# Tuning an antibody Fv against a Deefgea AlpA family phage regulatory protein

Target sequence: MRNYSDLQSGNNTAPASPWLTMGELTQRFKVTRASVYRWIANESFPAPVKFGRAARFEVAAVTAWEAKKIGGAQ

Starting antibody: VH: EVKLLESGGGLVQPGGSQKLSCAASGFFLSEYRLSWVRQAPGKGLEWIGEIMPDDDTTNYTPSLKDKFIISRDNAKNTLYLQMSKVRSEDTALYYCARVFLGAMVYWGQGTTLTVSS VL: DIVMTQAAFSNPVTLGTSASISCRSSKSLLSSNGLTNLYWYLQKPGQSPQLLIYQVSKRFSGVPDRFSSSGSGTDFTLRISRVEAEDVGVYYCAQGLEYPTTFGGGTKLEIK

Structure prediction before any mutation:
């Protein structure tokens, strides 16, 4: 598993980043961190992957979850 | 199933106050972004404002900010729109909507406020 | 405020043919996160608005695939192939990039 320190070794970006931060999620959804943690606990929101101390969320997994939630919000 | 039901409309005199309700079922209202939208007779849609999940932060269309207050009662699972100093141009059908990804995904049937001249 | 502009009426169409509805924003709707915050709603006569399209091109669950939407930046188009009588109503675009959320003036689908 590639850790976060490899991403900070001086490269701007090797491949396009497939990752979102918690801050980017709260801006994306216009919710608080509490909402995201509730989704992780109760609604199968993708769990973060740790890179050292940093938690990151896979864009593809988040996008798949979004489609499910908007279409299945019964 | 997700349902939203607005109520509390009716006839009100200019300068008066009115409180509209939006009863939610099928979900916990505290967990979702919710918006109020109105539609004057024969006109388009106008966003009034919204309330955020968890901390209840609100945002409003600037021209309406001092006239309208959005709140909710989580025990009753009900969203409110408190209106003050109403004028004839506030005559409209008022909708509540549940928001996800910036989309107003579920809408109520609306409740009509009529401000008499 | 971001102004959303639509013509009040579509070009009239015959049932079973295609219709296009344009929407223009006064500012690019591309967010820093790479998503474009453009939405389409339909209000059928006597009904509440219903979501059709979110984030430019994503169809809401249950919306027929004859509805599609494209565009970028400031210019967006909703296309309806094989228009049916049930498609009659007013189509609104909306932006979710900045507060206040704003709607276009609505475009009434006109059938010959």
């Amino acid at each position: 598993m590639r850790n976060y320190s490899d991403l900070q070794s001086g490269n701007n970006t090797a491949p396009a980043s497939p990752w979102l931060t918690m801050g980017e999620l709260t801006q994306r959804f216009k919710v608080t961190r509490a909402s995201v943690y509730r989704w992780i606990a109760n609604e199968s929101f993708p769990a973060p992957v740790k890179f050292g101390r940093a938690a990151r969320f896979e864009v593809a997994a988040v996008t798949a979850w979004e489609a499910k939630k908007i279409g299945g919000a019964q | 199933e997700v349902k939203l039901l607005e109520s509390g409309g009716g006839l009100v005199q200019p300068g008066g106050s009115q409180k509209l309700s939006c009863a939610a079922s099928g979900f916990f209202l505290s967990e979702y972004r919710l918006s109020w939208v109105r539609q004057a007779p024969g006109k388009g849609l106008e966003w009034i404002g919204e309330i955020m999940p968890d901390d209840d932060t609100t945002n409003y269309t600037p021209s309406l900010k001092d006239k309208f207050i959005i709140s909710r009662d989580n025990a009753k699972n009900t969203l409110y729109l408190q209106m003050s100093k109403v004028r004839s141009e506030d005559t409209a059908l008022y909708y509540c909507a549940r928001v996800f990804l910036g989309a107003m995904v579920y809408w109520g049937q609306g409740t009509t406020l009529t401000v008499s001249s | 405020d971001i102004v959303m502009t639509q013509a009040a009426f579509s070009n009239p169409v015959t049932l079973g043919t295609s219709a296009s509805i344009s929407c223009r924003s006064s500012k690019s709707l591309l967010s820093s996160n790479g998503l474009t915050n453009l939405y389409w709603y339909l209000q059928k006569p006597g009904q509440s608005p219903q979501l059709l399209i979110y984030q430019v091109s994503k169809r809401f669950s249950g919306v027929p695939d004859r509805f599609s939407s494209s565009g970028s930046g400031t210019d967006f188009t909703l296309r309806i192939s094989r228009v049916e009588a049930e498609d009659v109503g007013v189509y609104y675009c909306a932006q979710g990039l900045e507060y206040p959320t704003t709607f276009g003036g609505g475009t009434k689908l006109e059938i010959k």

The site spans the target's helices around Arg28, Arg38 and Ile70, the Lys30–Thr32 loop, and the Gly71–Gln74 tail. All structures and outcomes here come from computation, not experiment. Numbering is sequential along each chain, and heavy-chain and light-chain residues belong to the antibody.

## Candidate 1

Heavy-chain Glu31 forms a salt bridge with target Arg38 but lies near target Glu43. Does lysine in its place strengthen predicted binding?

No, it gets far weaker, and Glu31 stays. No reliable pose emerges, but repulsion from Arg38 plausibly outweighs any attraction to Glu43.

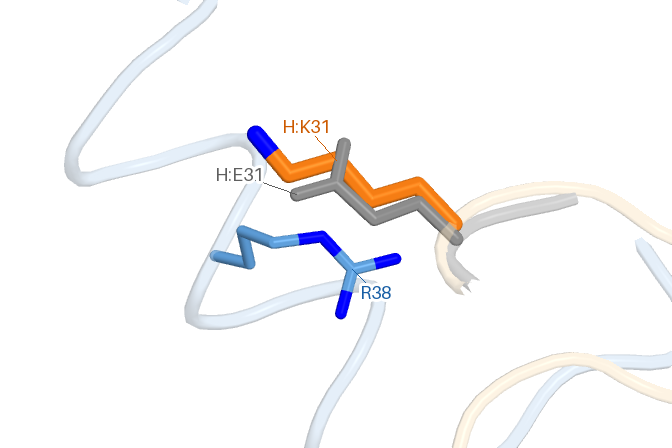
Lysine (orange) in place of heavy-chain Glu31 (gray), overlaid on the earlier pose beside target Arg38 (blue). In every panel, a dashed line is a polar contact in that particular model; some don't hold up in repeat predictions, and the text doesn't count them.

## Candidate 2

Light-chain Tyr99 grazes target Lys30. Would asparagine in its place be expected to raise or lower binding?

Raise it, most likely, and the mutation is kept. Asn99 makes no stable contact, and packing elsewhere against target Arg28 and Lys30 recedes, so the contacts leave this gain unexplained.

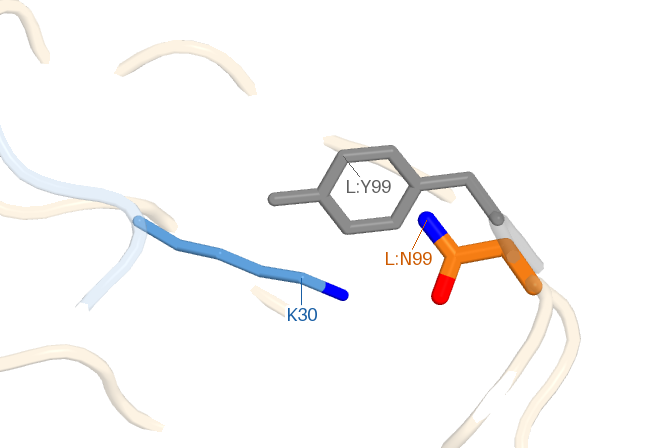
Asparagine in place of light-chain Tyr99, with target Lys30.

## Candidate 3

The heavy chain takes isoleucine in place of Gly26, threonine in place of Phe28 and tryptophan in place of Tyr32. Only Tyr32 has a steady contact beforehand, hydrogen-bonding to target Lys69. Is predicted binding better, or not?

Better, yes, and all three are kept. In a shifted pose, Trp32 packs against target Lys69 and Gln74 and bonds to the latter's backbone. Ile26 meets target Ala73, and Thr28 brushes Gln74. A fuller grip on the tail probably helps, though no mutation can be singled out.

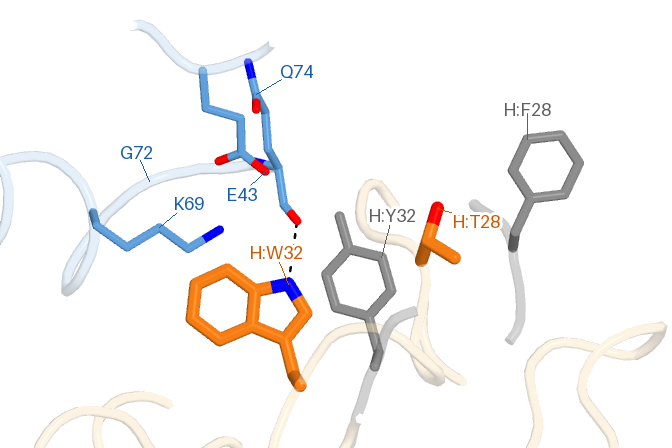
Heavy-chain Trp32 and Thr28 replacing tyrosine and phenylalanine, with target Lys69 and Gln74.

## Candidate 4

Light-chain Thr36 hydrogen-bonds to target Asn12. Up, down or flat: where does glutamine in its place send predicted binding?

Flat, so Thr36 stays. Contacts with target Asn12 and Thr13 disappear, suggesting that this stretch contributes little.

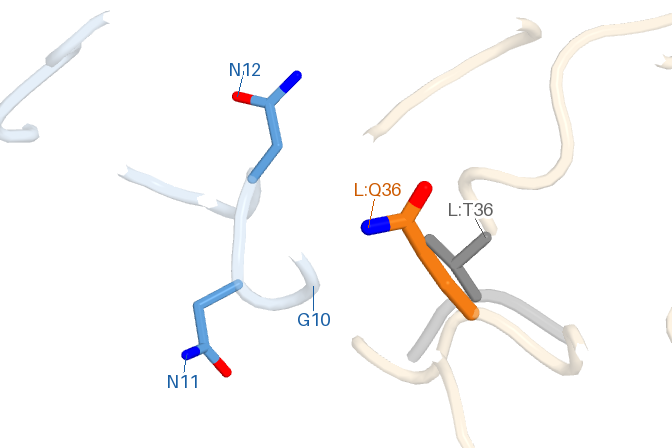
Glutamine in place of light-chain Thr36, with target Asn11 and Asn12.

## Candidate 5

This candidate has glycine in place of heavy-chain Ile26, glutamine in place of heavy-chain Arg33 and threonine in place of light-chain Asn33. Ile26 rests on target Ala73, while the other two skim target Lys30 and Arg28, respectively. Is it predicted to be a better binder?

No, it is much the same and is set aside. Thr33 meets target Gln27 while the Ala73 contact fades, so small gains and losses may cancel.

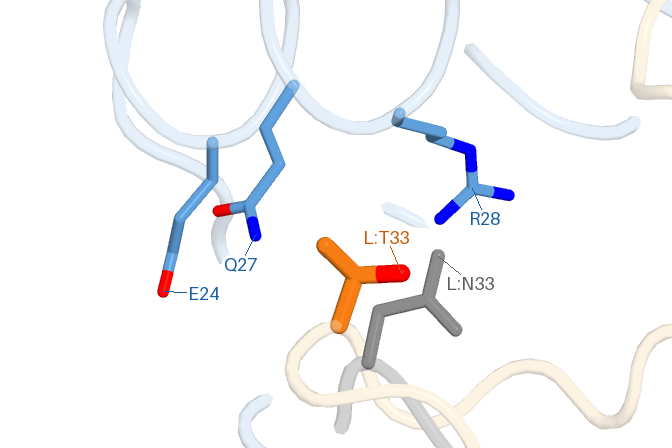
Threonine in place of light-chain Asn33, with target Glu24, Gln27 and Arg28.

## Candidate 6

Valine goes in place of heavy-chain Ile26, and tyrosine in place of both heavy-chain Asp54 and light-chain Gly34. On the target, Ile26 touches Ala73, Asp54 hydrogen-bonds to Thr32 and Ser35, and Gly34 bonds to the Thr13 backbone. Does this strengthen modelled binding?

No, it weakens, and none is kept. Heavy-chain Tyr54 reaches target Ser35, Arg38 and Trp39, and light-chain Tyr34 reaches target Leu7 and Ala14. These contacts may not repay the loss of aspartate's hydrogen bonds and the looser fit at Ala73.

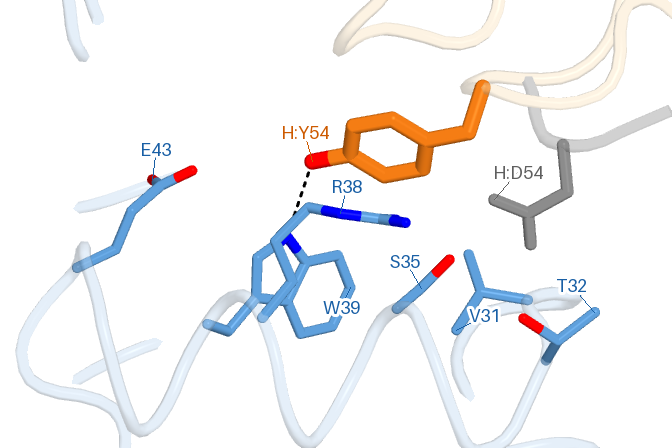
Tyrosine in place of heavy-chain Asp54, with target Thr32, Ser35, Arg38 and Trp39.

## Candidate 7

Leucine goes in place of heavy-chain Met52, histidine in place of heavy-chain Gly102 and threonine in place of light-chain Asn33. Met52 lies against target Lys30, Gly102 has no steady partner, and Asn33 grazes target Arg28. Would this be expected to raise or lower binding?

Raise it, most likely, making this the best design so far. The pose shifts, with Leu52 and His102 against Lys30, His102 bonded to the Arg28 backbone, and Thr33 on target Glu24. Heavy-chain Arg33 now bonds to the backbone of target Phe29. Enclosing the Lys30 loop plausibly explains the joint gain.

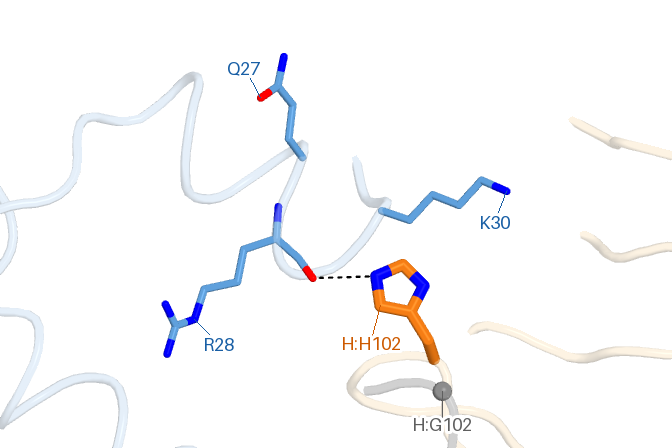
Histidine in place of heavy-chain Gly102, with target Arg28 and Lys30.

## Candidate 8

The heavy chain takes glycine in place of Ile26, glutamine in place of Arg33 and alanine in place of Pro53. The originals touch target Ala73, Phe29–Val31 and Val31, respectively. Is predicted binding better, or not?

It is worse, and the set is dropped. All three replacements merely brush the target. The first two were tolerated in candidate 5, so the cost may lie in losing Pro53 or the contacts Arg33 has since acquired.

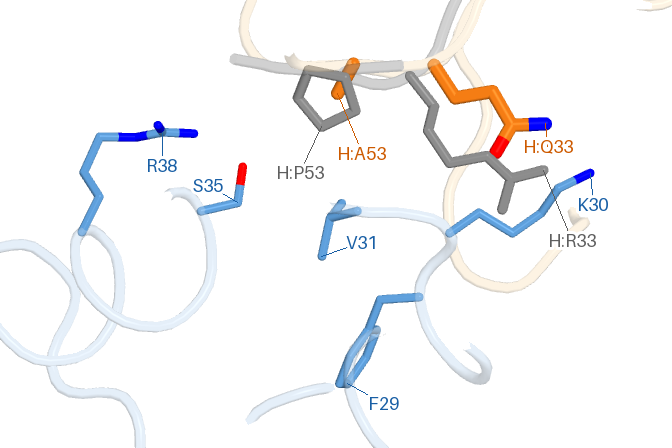
Heavy-chain Gln33 and Ala53 replacing arginine and proline, with target Phe29, Lys30 and Val31.

## Candidate 9

Proline goes in place of heavy-chain Arg98, aspartate in place of light-chain Ser32 and alanine in place of light-chain Tyr54. On the target, Arg98 bonds to the Gly72 backbone, Ser32 skims Gln27, and Tyr54 packs against Ile70. Is predicted binding up, down or flat?

Down, so none is kept. The pose moves, Pro98 and Asp32 lack stable contacts, and Ala54 hardly reaches Ile70. Packing on target Ala73 also goes, suggesting a loosened hold on the tail.

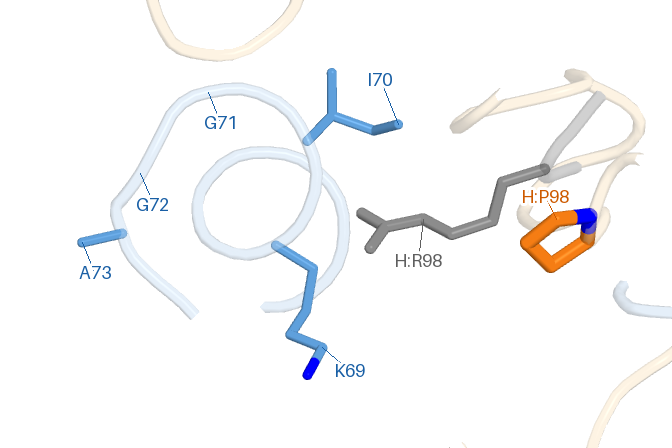
Proline in place of heavy-chain Arg98, with target Ile70, Gly72 and Ala73.

## Candidate 10

Aspartate goes in place of heavy-chain Ile26, and glutamate in place of both heavy-chain Asp54 and light-chain Thr33. On the target, Ile26 touches Ala73, Asp54 engages Ser35 and Arg38, and Thr33 meets Glu24. Is the predicted result a better binder?

No, a worse one, and it is discarded. Glu54 keeps the Arg38 salt bridge without the Ser35 hydrogen bond, and Glu33 meets target Arg28. Asp26 finds no partner and two hydrogen bonds to the tail vanish, which may account for the decline.

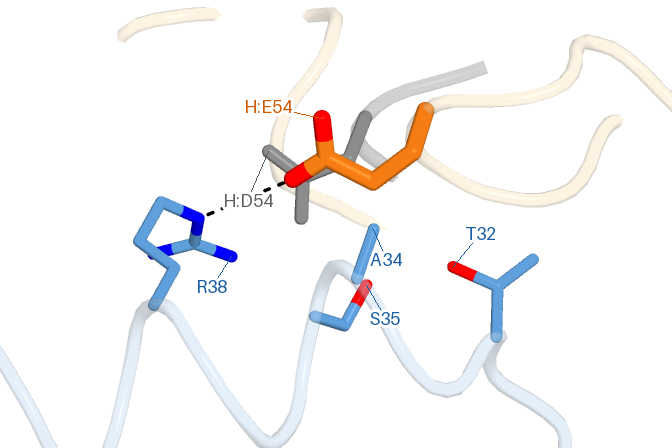
Glutamate in place of heavy-chain Asp54, with target Ala34, Ser35 and Arg38.

## Candidate 11

Light-chain Leu29 has no lasting target contact. Does valine in its place strengthen predicted binding?

No, it stays about the same, and leucine remains. Despite some rearranged heavy-chain contacts, valine also sits off the interface, which probably explains the indifference.

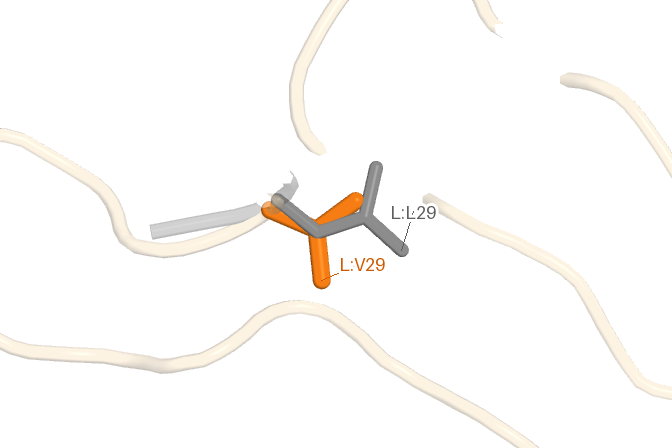
Valine in place of light-chain Leu29, with no target residue close enough to show.

## Candidate 12

The heavy chain takes proline in place of Ile26, aspartate in place of Phe100 and arginine in place of Leu101. Ile26 touches target Ala73. Phe100 nestles among target Phe29, Trp39, Trp65, Glu66, Lys69 and Ile70, sharing Phe29 and Glu66 with Leu101. Would binding be expected to rise or fall?

Fall, and steeply, so the set is dropped. The complex cannot be modelled with confidence. Forcing two charges into a largely hydrophobic patch is a likely cause.

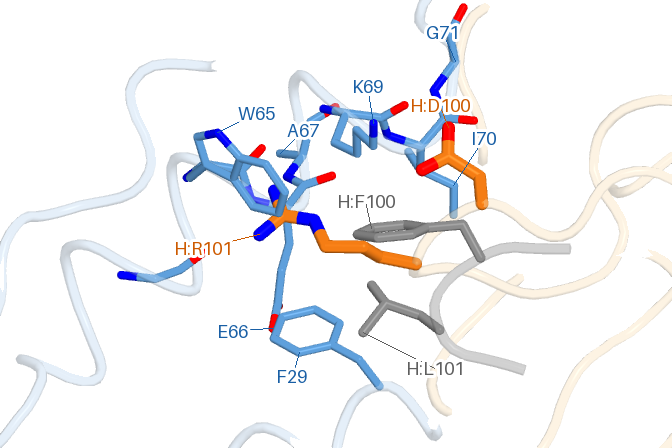
Heavy-chain Asp100 and Arg101 replacing phenylalanine and leucine, overlaid on the earlier pose with target Phe29, Trp65 and Ile70.

## Candidate 13

Proline goes in place of heavy-chain Asp54, histidine in place of heavy-chain Phe100 and glutamine in place of light-chain Leu35. Asp54 engages target Ser35 and Arg38, Phe100 fills the hydrophobic patch, and Leu35 leans on target Arg28. Is predicted binding better, or not?

It is far worse, and none is kept. With no dependable pose, the cause is uncertain, but proline cannot form the salt bridge and histidine may be too polar for the patch.

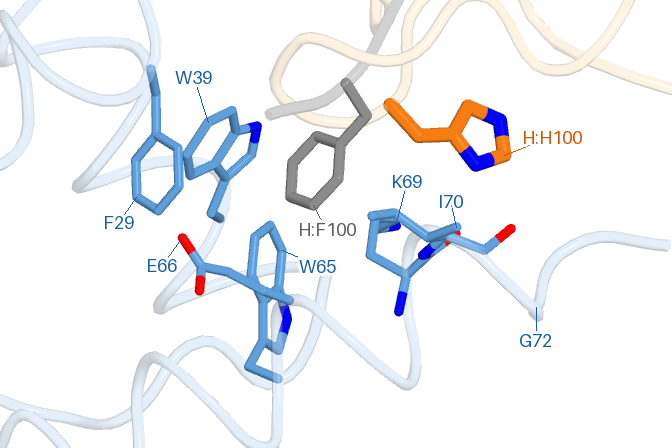
Histidine in place of heavy-chain Phe100, with target Phe29, Trp39 and Trp65.

## Candidate 14

Alanine goes in place of both heavy-chain Pro53 and light-chain Val56, and glutamine in place of light-chain Asn37. Only Pro53 has a steady partner, target Val31. Is predicted binding up, down or flat?

Down, so the originals stay. No replacement holds the target, and neighbouring contacts with target Phe29 and Lys30 slip. As in candidate 8, proline may help seat its loop, though it is never changed alone.

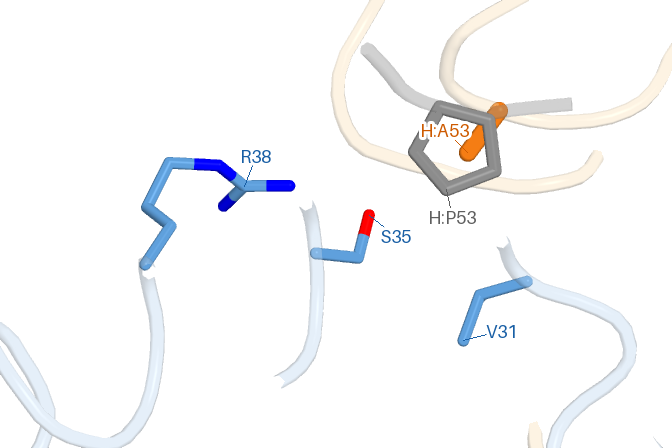
Alanine in place of heavy-chain Pro53, with target Val31, Ser35 and Arg38.

## Candidate 15

Methionine goes in place of heavy-chain Leu34 and Leu52, and alanine in place of light-chain Val56. Only Leu52 steadily touches the target, at Lys30. Is this predicted to make a better binder?

No, a far worse one, and it is discarded. Met52 still meets Lys30 and the other two stay out of contact, but hydrogen bonds to target Phe29 and Gln74 are lost. Contacts hardly explain so large a drop, and disturbed loop support may contribute.

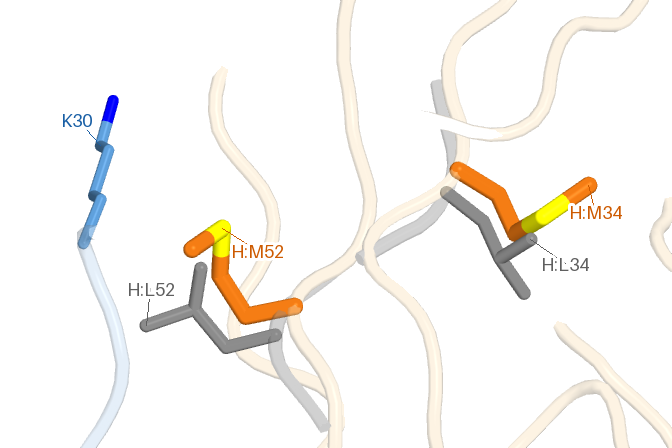
Methionines in place of heavy-chain Leu52 and Leu34, with target Lys30.

## Candidate 16

The heavy chain takes glutamine in place of both Ile26 and Glu31, and tyrosine in place of Phe100. The originals engage the target's Ala73, Arg38 and hydrophobic patch, respectively. Does this strengthen modelled binding?

No, it gets much weaker, and none is kept. No trustworthy pose results. Losing the Arg38 salt bridge would echo candidate 1, and burying a tyrosine hydroxyl could add to the cost.

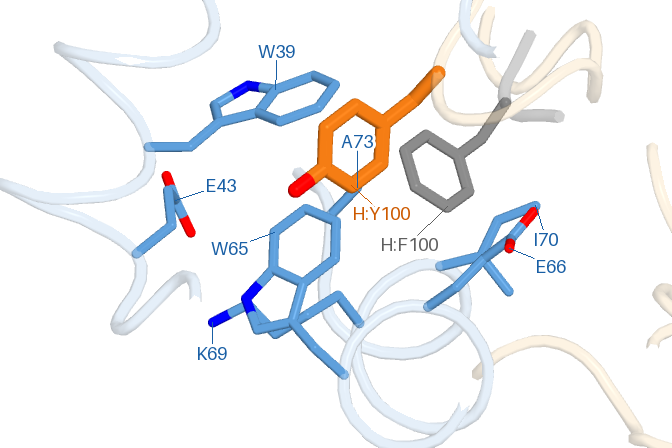
Tyrosine in place of heavy-chain Phe100, with target Trp39, Trp65 and Ile70.

## Candidate 17

Light-chain Leu35 rests against target Arg28. Relative to the best design so far, would aspartate in its place be expected to raise or lower binding?

Neither, most likely, so leucine stays. Asp35 forms a salt bridge with Arg28, perhaps offset by contacts lost at target Phe29, Lys30 and Arg38.

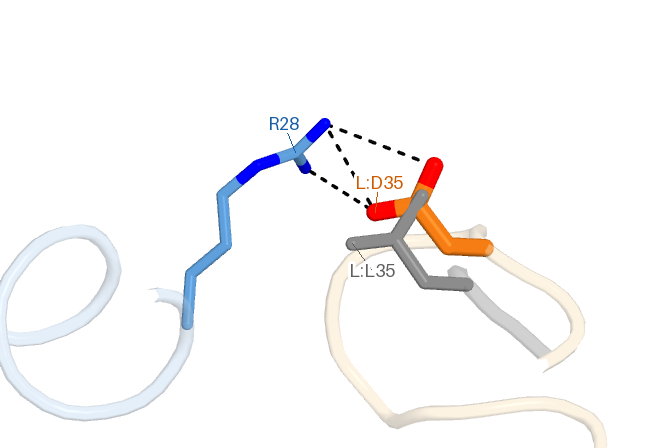
Aspartate in place of light-chain Leu35, with target Arg28.

## The resulting design

Candidate 7 is the best overall, with a confidently modelled interface and far better predicted binding than the start. It carries heavy-chain Ile26, Thr28, Trp32, Leu52 and His102, and light-chain Thr33 and Asn99.

Final antibody: VH: EVKLLESGGGLVQPGGSQKLSCAASIFTLSEWRLSWVRQAPGKGLEWIGEILPDDDTTNYTPSLKDKFIISRDNAKNTLYLQMSKVRSEDTALYYCARVFLHAMVYWGQGTTLTVSS VL: DIVMTQAAFSNPVTLGTSASISCRSSKSLLSSTGLTNLYWYLQKPGQSPQLLIYQVSKRFSGVPDRFSSSGSGTDFTLRISRVEAEDVGVYYCAQGLENPTTFGGGTKLEIK

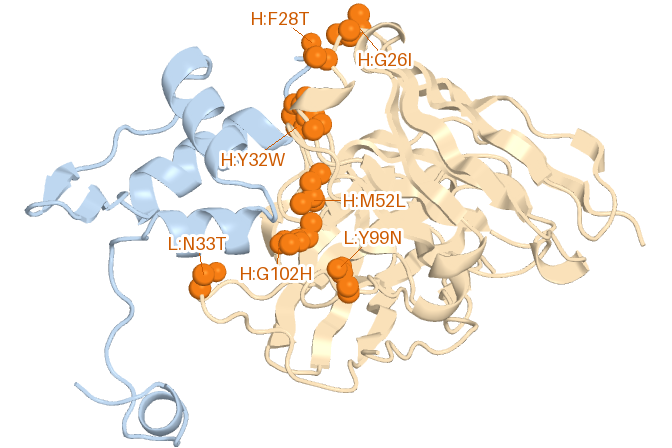
The final complex, with the target pale blue, the antibody pale orange and mutated side chains as orange spheres.

The predictions favor a nonpolar core, with heavy-chain Phe100 and Leu101 on the patch around target Phe29, and the light-chain Tyr54 ring on target Ile70. They also favor acidic heavy-chain Glu31 and Asp54 beside target Arg38.

Around the target's Lys30 loop, they favor packing from heavy-chain Leu52 and Pro53, and hydrogen bonds from heavy-chain Arg33 and His102. Lys30 itself ends up with two polar partners, heavy-chain Glu50 and light-chain Asn99. The tail appears to suit a large aromatic, heavy-chain Trp32, and donors to its backbone such as heavy-chain Arg98. Most of these preferences are inferred from grouped mutations.

The predictions argue against reversing the charge of heavy-chain Glu31, making the core polar, or trimming the side chains that hold the target's loop and tail.